# Mutating an antibody Fv against ribosomal protein L27

The target was 60S ribosomal protein L27 from Neoptera.

Target sequence: MRKIMKANKIVIVLSGRYAGRKAIIVKTVDDGGADKPFGHALVAGIDRYPRKVTKSMGKTKLKKKSKIKPFLKVLNYNHLMPTRYTASEITFDKLSPKDLKDPAKRKAHRFQTRVKFETSYKEGKNKWFFQKLRF

Starting Fv, with each chain numbered sequentially: VH: EVQLVQSGAEVKKPGSSVKVSCKASGGHSRGFAISWVRQAPGQGLEWMGAIDFKSGTANYAQKFQGRVTITADESTSTAYMELSSLRSEDTAVYYCARTFIAIPVLIYWGQGTLVTVSS VL: NFMLTQPHSVSESPGKTVTISCTRSSGSIEKESAQWYQQRPGSAPTTVIYEGDFRFSGVPDRFSGSIDSSSNSASLTISGLKTEDEADYYCQSADKSLNILVFGGGTKLTVL

The two are predicted to dock like this:
């Protein structure tokens, strides 16, 4: 049986602060608990999308235009719309929902996520993920 | 739950224009587009155009290019569709619909606004 | 641009299975994908299937979608047909390079 919500699936956030943003599923918890009665996922998404870049850009301009503001959040499946796209070359080692509760760990993981996103973008990978949403 | 609430029904004379509003509530306006779709009596759905709320960039179906203007006010979470040079053939129910994605799907629909064009 | 062709009507008995076709005249329906909407009389459309085979939130699992690249078509299949499924069904696809959407002509489903 094919799981729709799985690691590296690209999803659209449907509600809340990050509504309309694309995000990658990092880790899922399919069963609800006492404080989360439905399935939920830790996602790594894009809050501020990068600007267009060209091969002819100088190093300074490329770095400036490639900047990405990521976010890390735990969201209920009801707030996520799965897509057919998957981001298979981006991995999130040792990132768990528990880490988001510790400010130092959250900051470190957010920085690592930014580096991974900017690297993927500069290499021309995952183009659909980094493209700003149009309908 | 996301809701789109449209302005009320209108009766218009040929040659005039109409402006229909579509207010998003319950969801949020950020990061989504609004499409306008009409349906003449007994007919199918016809896509008119769409607007990205944040950028204010609109796209139109070729049939309506030059007669339709779609705008948005992000601060009030409201989109508008204005159709000019009205003809009797423009009598229809006008729907707005919403998506948060680059996927070309319309995921929440307004209740529809009947526009009647008669002399 | 392109057209989406649907049958004008289909009918089937309660409990049976019906399939509604949607053929794209040009461009690749596999690449552009397809969406399906249900419209009951007097009501606004509601979203049933997106991106070929994903059910929108709240849609019963007896609704399914598929894409056939060889015939350049999409299909909506409704199994275990119920009288409440009696409605008009529209397919929709896009030209993503031009940022435009196109609807099929619609199919009236009658449940006898």
């Amino acid at each position: 049986m094919r799981k729709i919500m799985k690691a590296n699936k690209i999803v659209i956030v449907l509600s809340g602060r990050y509504a309309g943003r694309k995000a990658i599923i990092v880790k899922t918890v399919d069963d609800g608990g006492a404080d989360k009665p439905f399935g939920h996922a830790l996602v790594a998404g894009i809050d501020r999308y990068p600007r267009k870049v060209t091969k002819s850009m100088g190093k300074t301009k490329l770095k400036k235009k490639s900047k990405i503001k990521p976010f890390l959040k735990v969201l209920n499946y009801n707030h996520l719309m799965p897509t057919r796209y998957t981001a298979s070359e981006i991995t999130f080692d040792k990132l768990s929902p528990k880490d988001l509760k510790d400010p130092a760990k959250r900051k470190a993981h957010r920085f690592q996520t930014r580096v991974k996103f900017e690297t993927s973008y500069k290499e021309g990978k995952n183009k659909w993920f980094f493209q700003k949403l149009r309908f | 739950e996301v809701q789109l609430v449209q302005s009320g029904a209108e009766v218009k004379k040929p040659g005039s224009s109409v402006k229909v509003s579509c207010k998003a509530s319950g969801g949020h306006s950020r990061g989504f587009a609004i499409s306008w779709v009409r349906q003449a009596p007994g007919q199918g759905l016809e896509w008119m155009g769409a607007i990205d709320f944040k950028s204010g960039t609109a796209n139109y179906a070729q049939k309506f290019q030059g007669r339709v203007t779609i705008t948005a006010d992000e601060s009030t979470s409201t989109a508008y569709m204005e159709l000019s040079s009205l003809r009797s053939e423009d009598t229809a129910v006008y729907y707005c619909a919403r998506t948060f994605i680059a996927i070309p799907v319309l995921i929440y629909w307004g209740q529809g606004t009947l526009v009647t064009v008669s002399s | 641009n392109f057209m989406l062709t649907q049958p004008h009507s289909v009918s089937e008995s309660p409990g049976k299975t019906v399939t509604i076709s949607c053929t794209r005249s040009s461009g690749s329906i596999e690449k552009e994908s397809a969406q399906w909407y249900q419209q009951r009389p007097g009501s606004a459309p509601t979203t049933v299937i997106y991106e070929g085979d994903f059910r929108f939130s709240g849609v019963p699992d007896r609704f399914s979608g598929s894409i056939d690249s060889s015939s350049n078509s999409a299909s909506l299949t409704i199994s275990g047909l119920k009288t409440e499924d009696e409605a008009d069904y529209y397919c929709q696809s896009a030209d993503k390079s031009l940022n435009i959407l196109v609807f099929g002509g619609g199919t009236k489903l009658t449940v006898l």

All structures and mutation effects described here came from computational prediction, and none was measured.

## Round 1: H:K54R

The first mutation put arginine in place of H:K54, a CDR-H2 lysine with no consistent target contact (H: and L: mark the binder's heavy and light chains, and target residues carry no prefix). The variant came out level with the starting Fv, which remained the working design. Arginine found no lasting partner either, so the swap probably just traded one exposed positive charge for another.

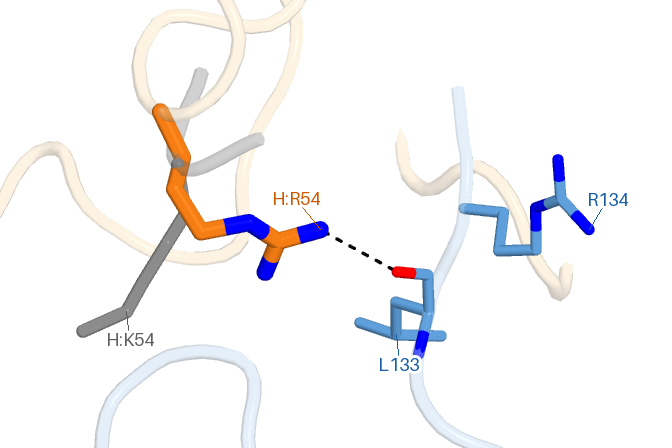
H:K54R near target L133 and R134, with the old side chain in gray, the new one in orange and target residues in blue. Here and below, any dashes link polar atoms that lie close in one sampled model; the text goes by what most predictions agree on, which may be fewer bonds.

## Round 2: L:E30W

L:E30 in CDR-L1, hydrogen-bonded to R84 through its backbone, became tryptophan. Predicted binding was about the same, and the mutation was dropped. The bond survived, and a main-chain interaction would plausibly be indifferent even to so large a change of side chain.

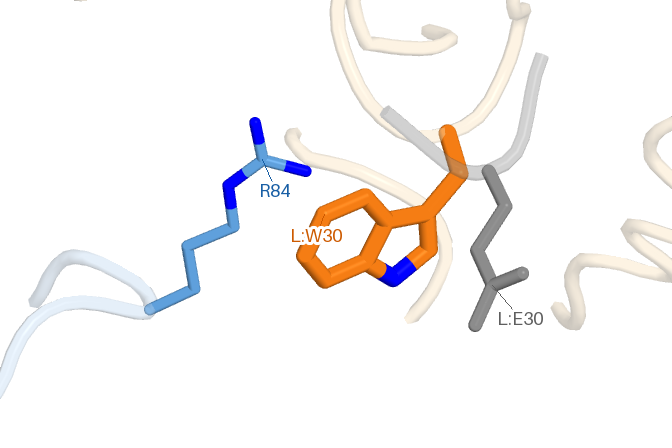
L:E30W with target R84.

## Round 3: H:T99N

Asparagine replaced H:T99, a CDR-H3 residue resting against the target's C-terminal F135. The prediction put the two designs roughly even, so threonine stayed. Asparagine only grazed F135, while H:H28 gained contact with R17. The loss and gain may have offset each other, or neither mattered much.

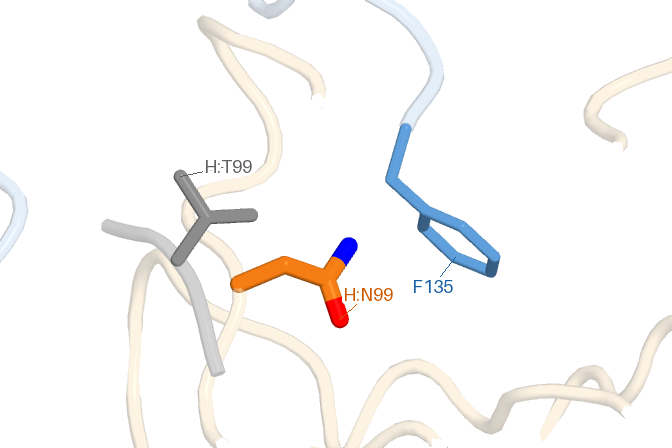
H:T99N with target F135.

## Round 4: L:E30D

L:E30, with its backbone bond to R84, was next shortened to aspartate. No real change in affinity was expected, and the working design stood. The bond again persisted. With glutamate, tryptophan and aspartate faring alike, the side chain here seemed to contribute little.

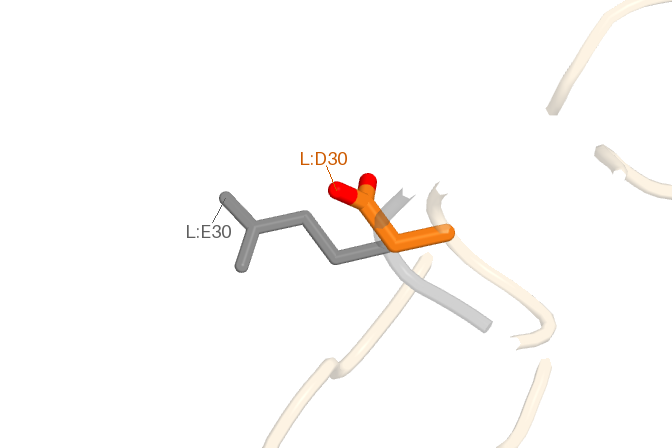
L:E30D, with no target residue near enough to be drawn.

## Round 5: H:A102E

In CDR-H3, H:A102 lay against W128 and was mutated to glutamate. The variant came out neither ahead nor behind in the prediction and was not kept. Glutamate hydrogen-bonded to W128 and Q131 and lay along W128 and L133. Elsewhere, H:V105 met M81 and L:E30 lost its bond to R84. The cost of stripping water from a carboxylate may have cancelled what the new bonds offered.

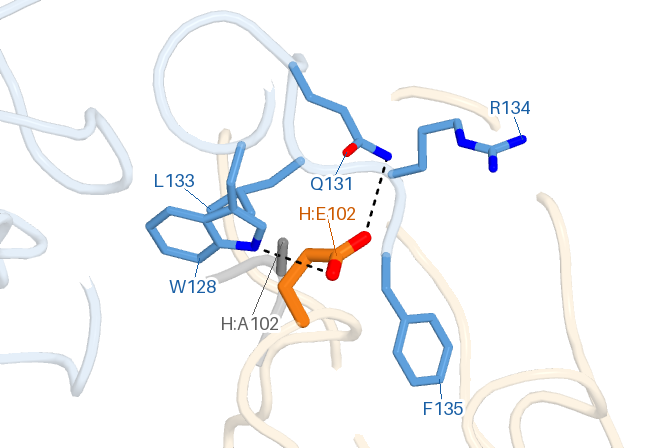
H:A102E among target W128, Q131, L133, R134 and F135.

## Round 6: H:R30S

H:R30 in CDR-H1, which only brushed A19, G20 and R21, was cut back to serine. The modelled result was a tie, leaving arginine in place. Serine formed a hydrogen bond to R21, and L:N99 settled against F135. An exposed hydrogen bond competes with water, which could explain why this one brought so little.

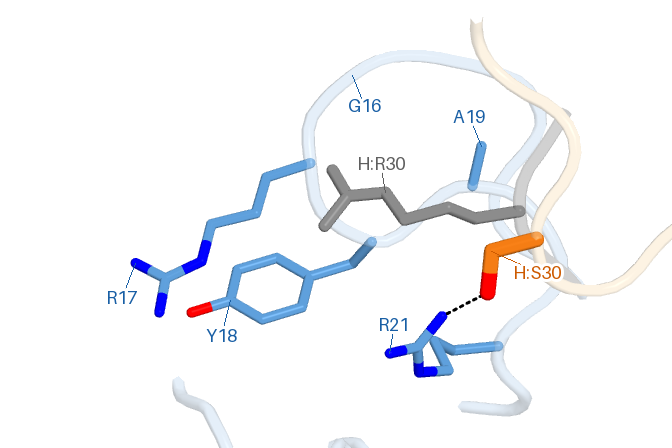
H:R30S near target G16, R17, Y18, A19 and R21.

## Round 7: L:L101H

Histidine was tried at L:L101, a CDR-L3 position without a stable target contact. This design was expected to bind about as well as the working design and was set aside. Histidine did not engage the target either. The L:E30 bond to R84 disappeared without apparent cost, suggesting that it was dispensable.

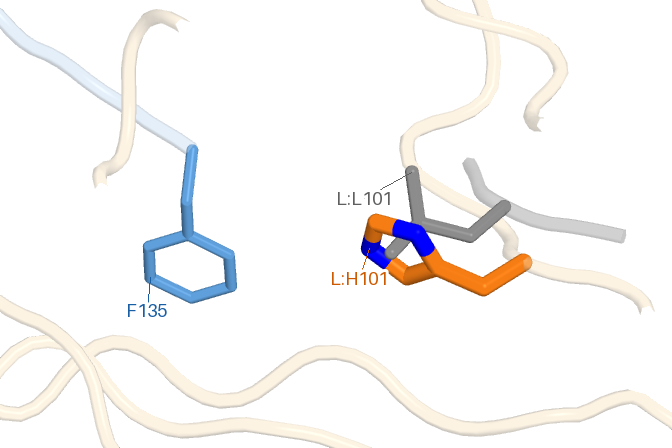
L:L101H with target F135.

## Round 8: L:Y50I

The framework residue L:Y50 leaned on M81 and hydrogen-bonded to the backbone of P82, both in a target strand. With isoleucine there, the design came out far behind in the prediction, and tyrosine was retained. The complex could no longer be placed with confidence, so no new contacts could be read from it. A short, branched aliphatic residue has neither the ring nor the hydroxyl of tyrosine, and their loss probably removed an anchor on the strand.

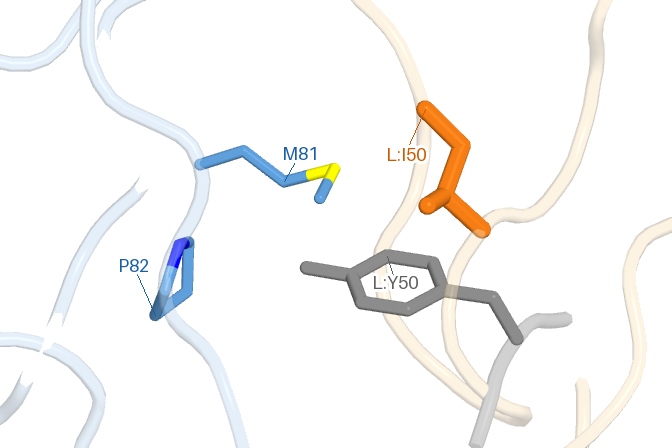
L:Y50I with target M81 and P82.

## Round 9: L:E51W

L:E51 in CDR-L2, which lay against R84 and formed a salt bridge with it, was changed to tryptophan. Computed binding hardly moved, and glutamate stayed. The indole spread across T83, R84, Y85 and W128. H:H28 reached R17, L:F56 met M81 and L:N99 met F135, while H:I103 left T83 and the L:E30 bond to R84 was lost. Broader packing apparently made up for the missing salt bridge.

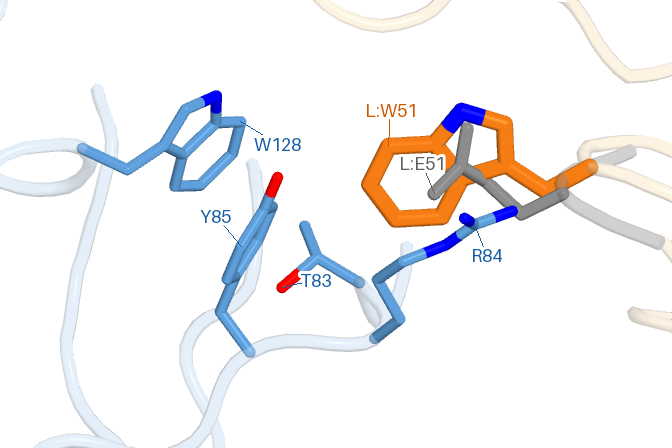
L:E51W beside target T83, R84, Y85 and W128.

## Round 10: H:F100V

Valine replaced H:F100, a CDR-H3 phenylalanine touching I12 and L14. The variant was expected to be a much stronger binder and became the working design.

Valine kept the I12 contact and touched M81, while H:F32 took over L14. H:D52 gained a hydrogen bond to the backbone of F135, and L:E51 gained one to the backbone of R84, although H:I103 lost T83. Since contacts changed on both chains, the likeliest reading was that the bulky ring had held the Fv slightly off the target. A smaller hydrophobic residue could still cover this nonpolar patch while letting neighbouring loops settle.

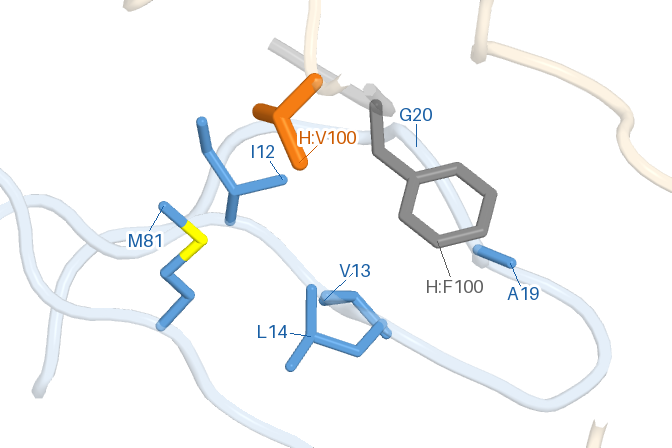
H:F100V among target I12, V13, L14, A19, G20 and M81.

## Round 11: L:S57H

On the H:F100V background, histidine replaced L:S57, a CDR-L2 serine in only glancing contact with N78. The mutation came out ahead in the prediction and was carried forward. Histidine rested against N78 and hydrogen-bonded to the backbone of L80, and H:T57 picked up F135. The imidazole probably spanned a gap that serine was too short to fill, offering both a flat packing surface and a polar group for the target's main chain.

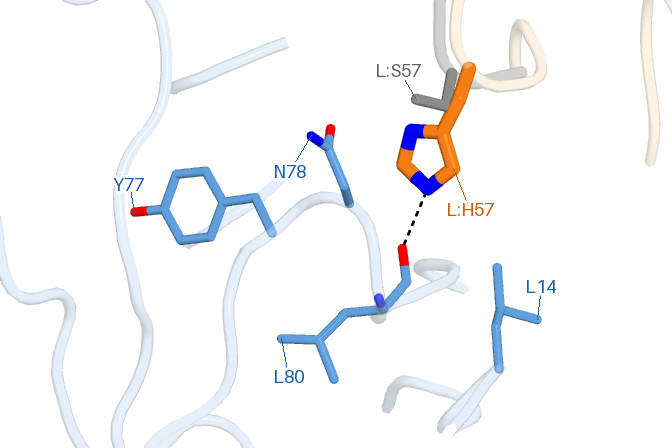
L:S57H near target L14, Y77, N78 and L80.

## Round 12: L:N99M

L:N99 in CDR-L3, by now in contact with F135, was mutated to methionine. Predicted affinity stayed close to that of the working design, which was kept. Methionine merely skimmed R134, and both it and H:T57 were off F135. The added hydrophobicity found no pocket, and these particular F135 contacts appeared to be secondary.

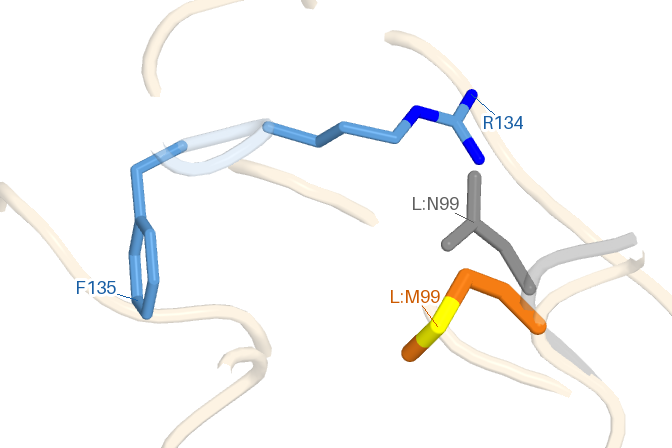
L:N99M with target R134 and F135.

## Round 13: H:A33R

Arginine was introduced at H:A33, a CDR-H1 alanine sitting against F135. The result was expected to be a weaker binder and was discarded. Arginine made only marginal contact with R134. H:A50 and H:D52 both lost their packing with F135, and the H:D52 hydrogen bond went too, although H:I103 gained I12 and T83. Alanine probably left room for the target's ring, which a long, charged side chain displaced.

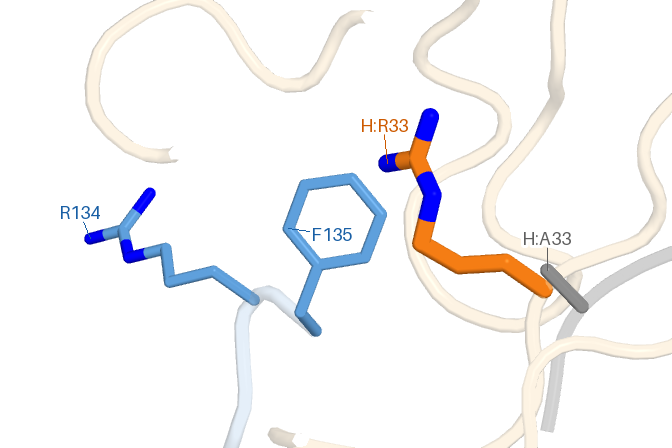
H:A33R beside target R134 and F135.

## Round 14: H:T99F

H:T99, which no longer touched the target consistently, was changed to phenylalanine. The prediction showed essentially no difference, so the mutation was not adopted. The new ring reached F135, but that residue lost its contact with H:A33 and its hydrogen bond with H:D52. The backbone bond from L:K31 to R84 also went. Phenylalanine seemed to exchange one way of holding F135 for another.

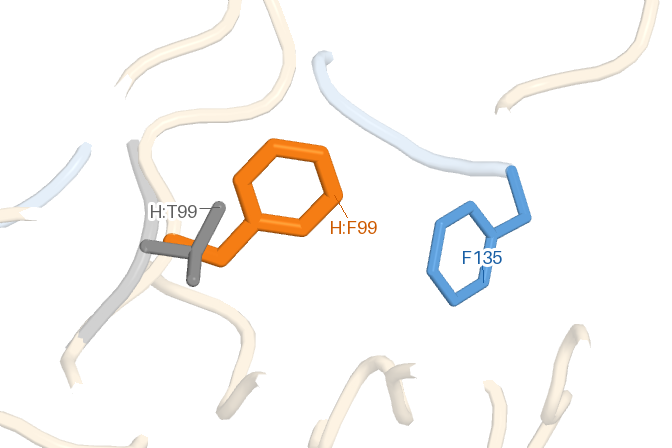
H:T99F with target F135.

## Round 15: H:R30S

Serine was tried again at H:R30, which now lightly touched L133 as well as A19, G20 and R21. It again came out level in the prediction and was left out. Serine stayed loosely near those residues and K132, without the R21 hydrogen bond of round 6. Ties on both backgrounds suggested a peripheral position.

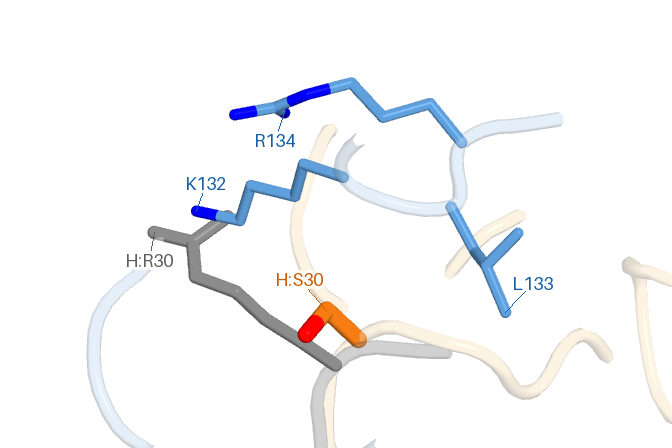
H:R30S near target K132, L133 and R134.

## Round 16: L:E51R

Arginine reversed the charge of L:E51, which lay against T83 and R84 and held R84 by a salt bridge and a hydrogen bond to its backbone. The variant fell far behind in the prediction, and the working design was unchanged. Arginine still touched R84 but made neither polar interaction. L:F54 lost T83, H:T57 lost F135 and L:E30 lost its R84 bond, while H:R30 came up against the similarly charged K132. Because tryptophan had been tolerated here, albeit on the starting background, repulsion from R84 was a likelier cause than loss of the salt bridge alone.

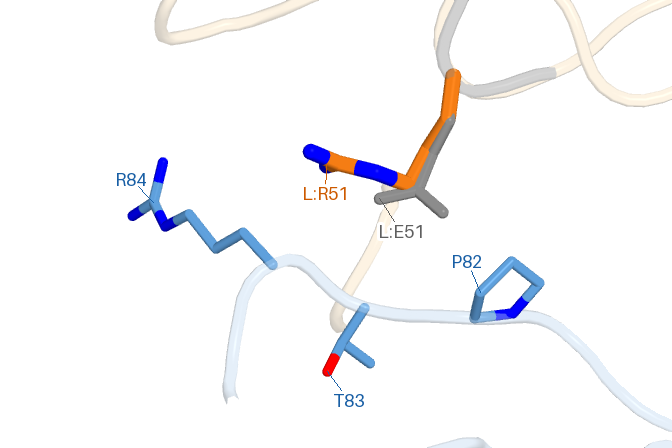
L:E51R with target P82, T83 and R84, the old binder superimposed on the new pose.

## The best design and what the target favors

The best design carried H:F100V/L:S57H. It came out far ahead of the starting Fv in the prediction, with a confidently modelled interface.

Final sequences: VH: EVQLVQSGAEVKKPGSSVKVSCKASGGHSRGFAISWVRQAPGQGLEWMGAIDFKSGTANYAQKFQGRVTITADESTSTAYMELSSLRSEDTAVYYCARTVIAIPVLIYWGQGTLVTVSS VL: NFMLTQPHSVSESPGKTVTISCTRSSGSIEKESAQWYQQRPGSAPTTVIYEGDFRFHGVPDRFSGSIDSSSNSASLTISGLKTEDEADYYCQSADKSLNILVFGGGTKLTVL

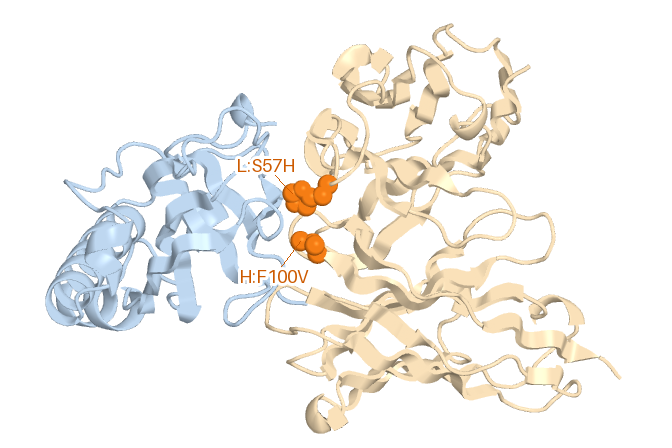
The whole final complex, with the target in pale blue, the binder in pale orange and the H:F100V/L:S57H side chains as orange spheres.

At the nonpolar patch formed by I12, L14 and M81, the predictions favored a compact hydrophobic residue, H:V100, over a bulky ring, with H:F32 covering L14. Along N78 to P82, they favored rings that could both pack and hydrogen-bond to the target backbone, namely L:Y50 and L:H57.

Beside R84, where L:F54 also packed, they accepted either the acidic L:E51 or, on the starting background, a broad aromatic replacement. Around F135, they favored the small H:A33, which appeared to leave that residue room to meet H:A50 and H:D52.

The changes to avoid, as modelled, were positive charge at L:E51, a long basic side chain at H:A33 and a short aliphatic one at L:Y50. Mutations at H:R30, H:K54, L:E30 and L:L101 made little predicted difference, and extra contacts such as those of H:A102E were not enough on their own to put a design ahead.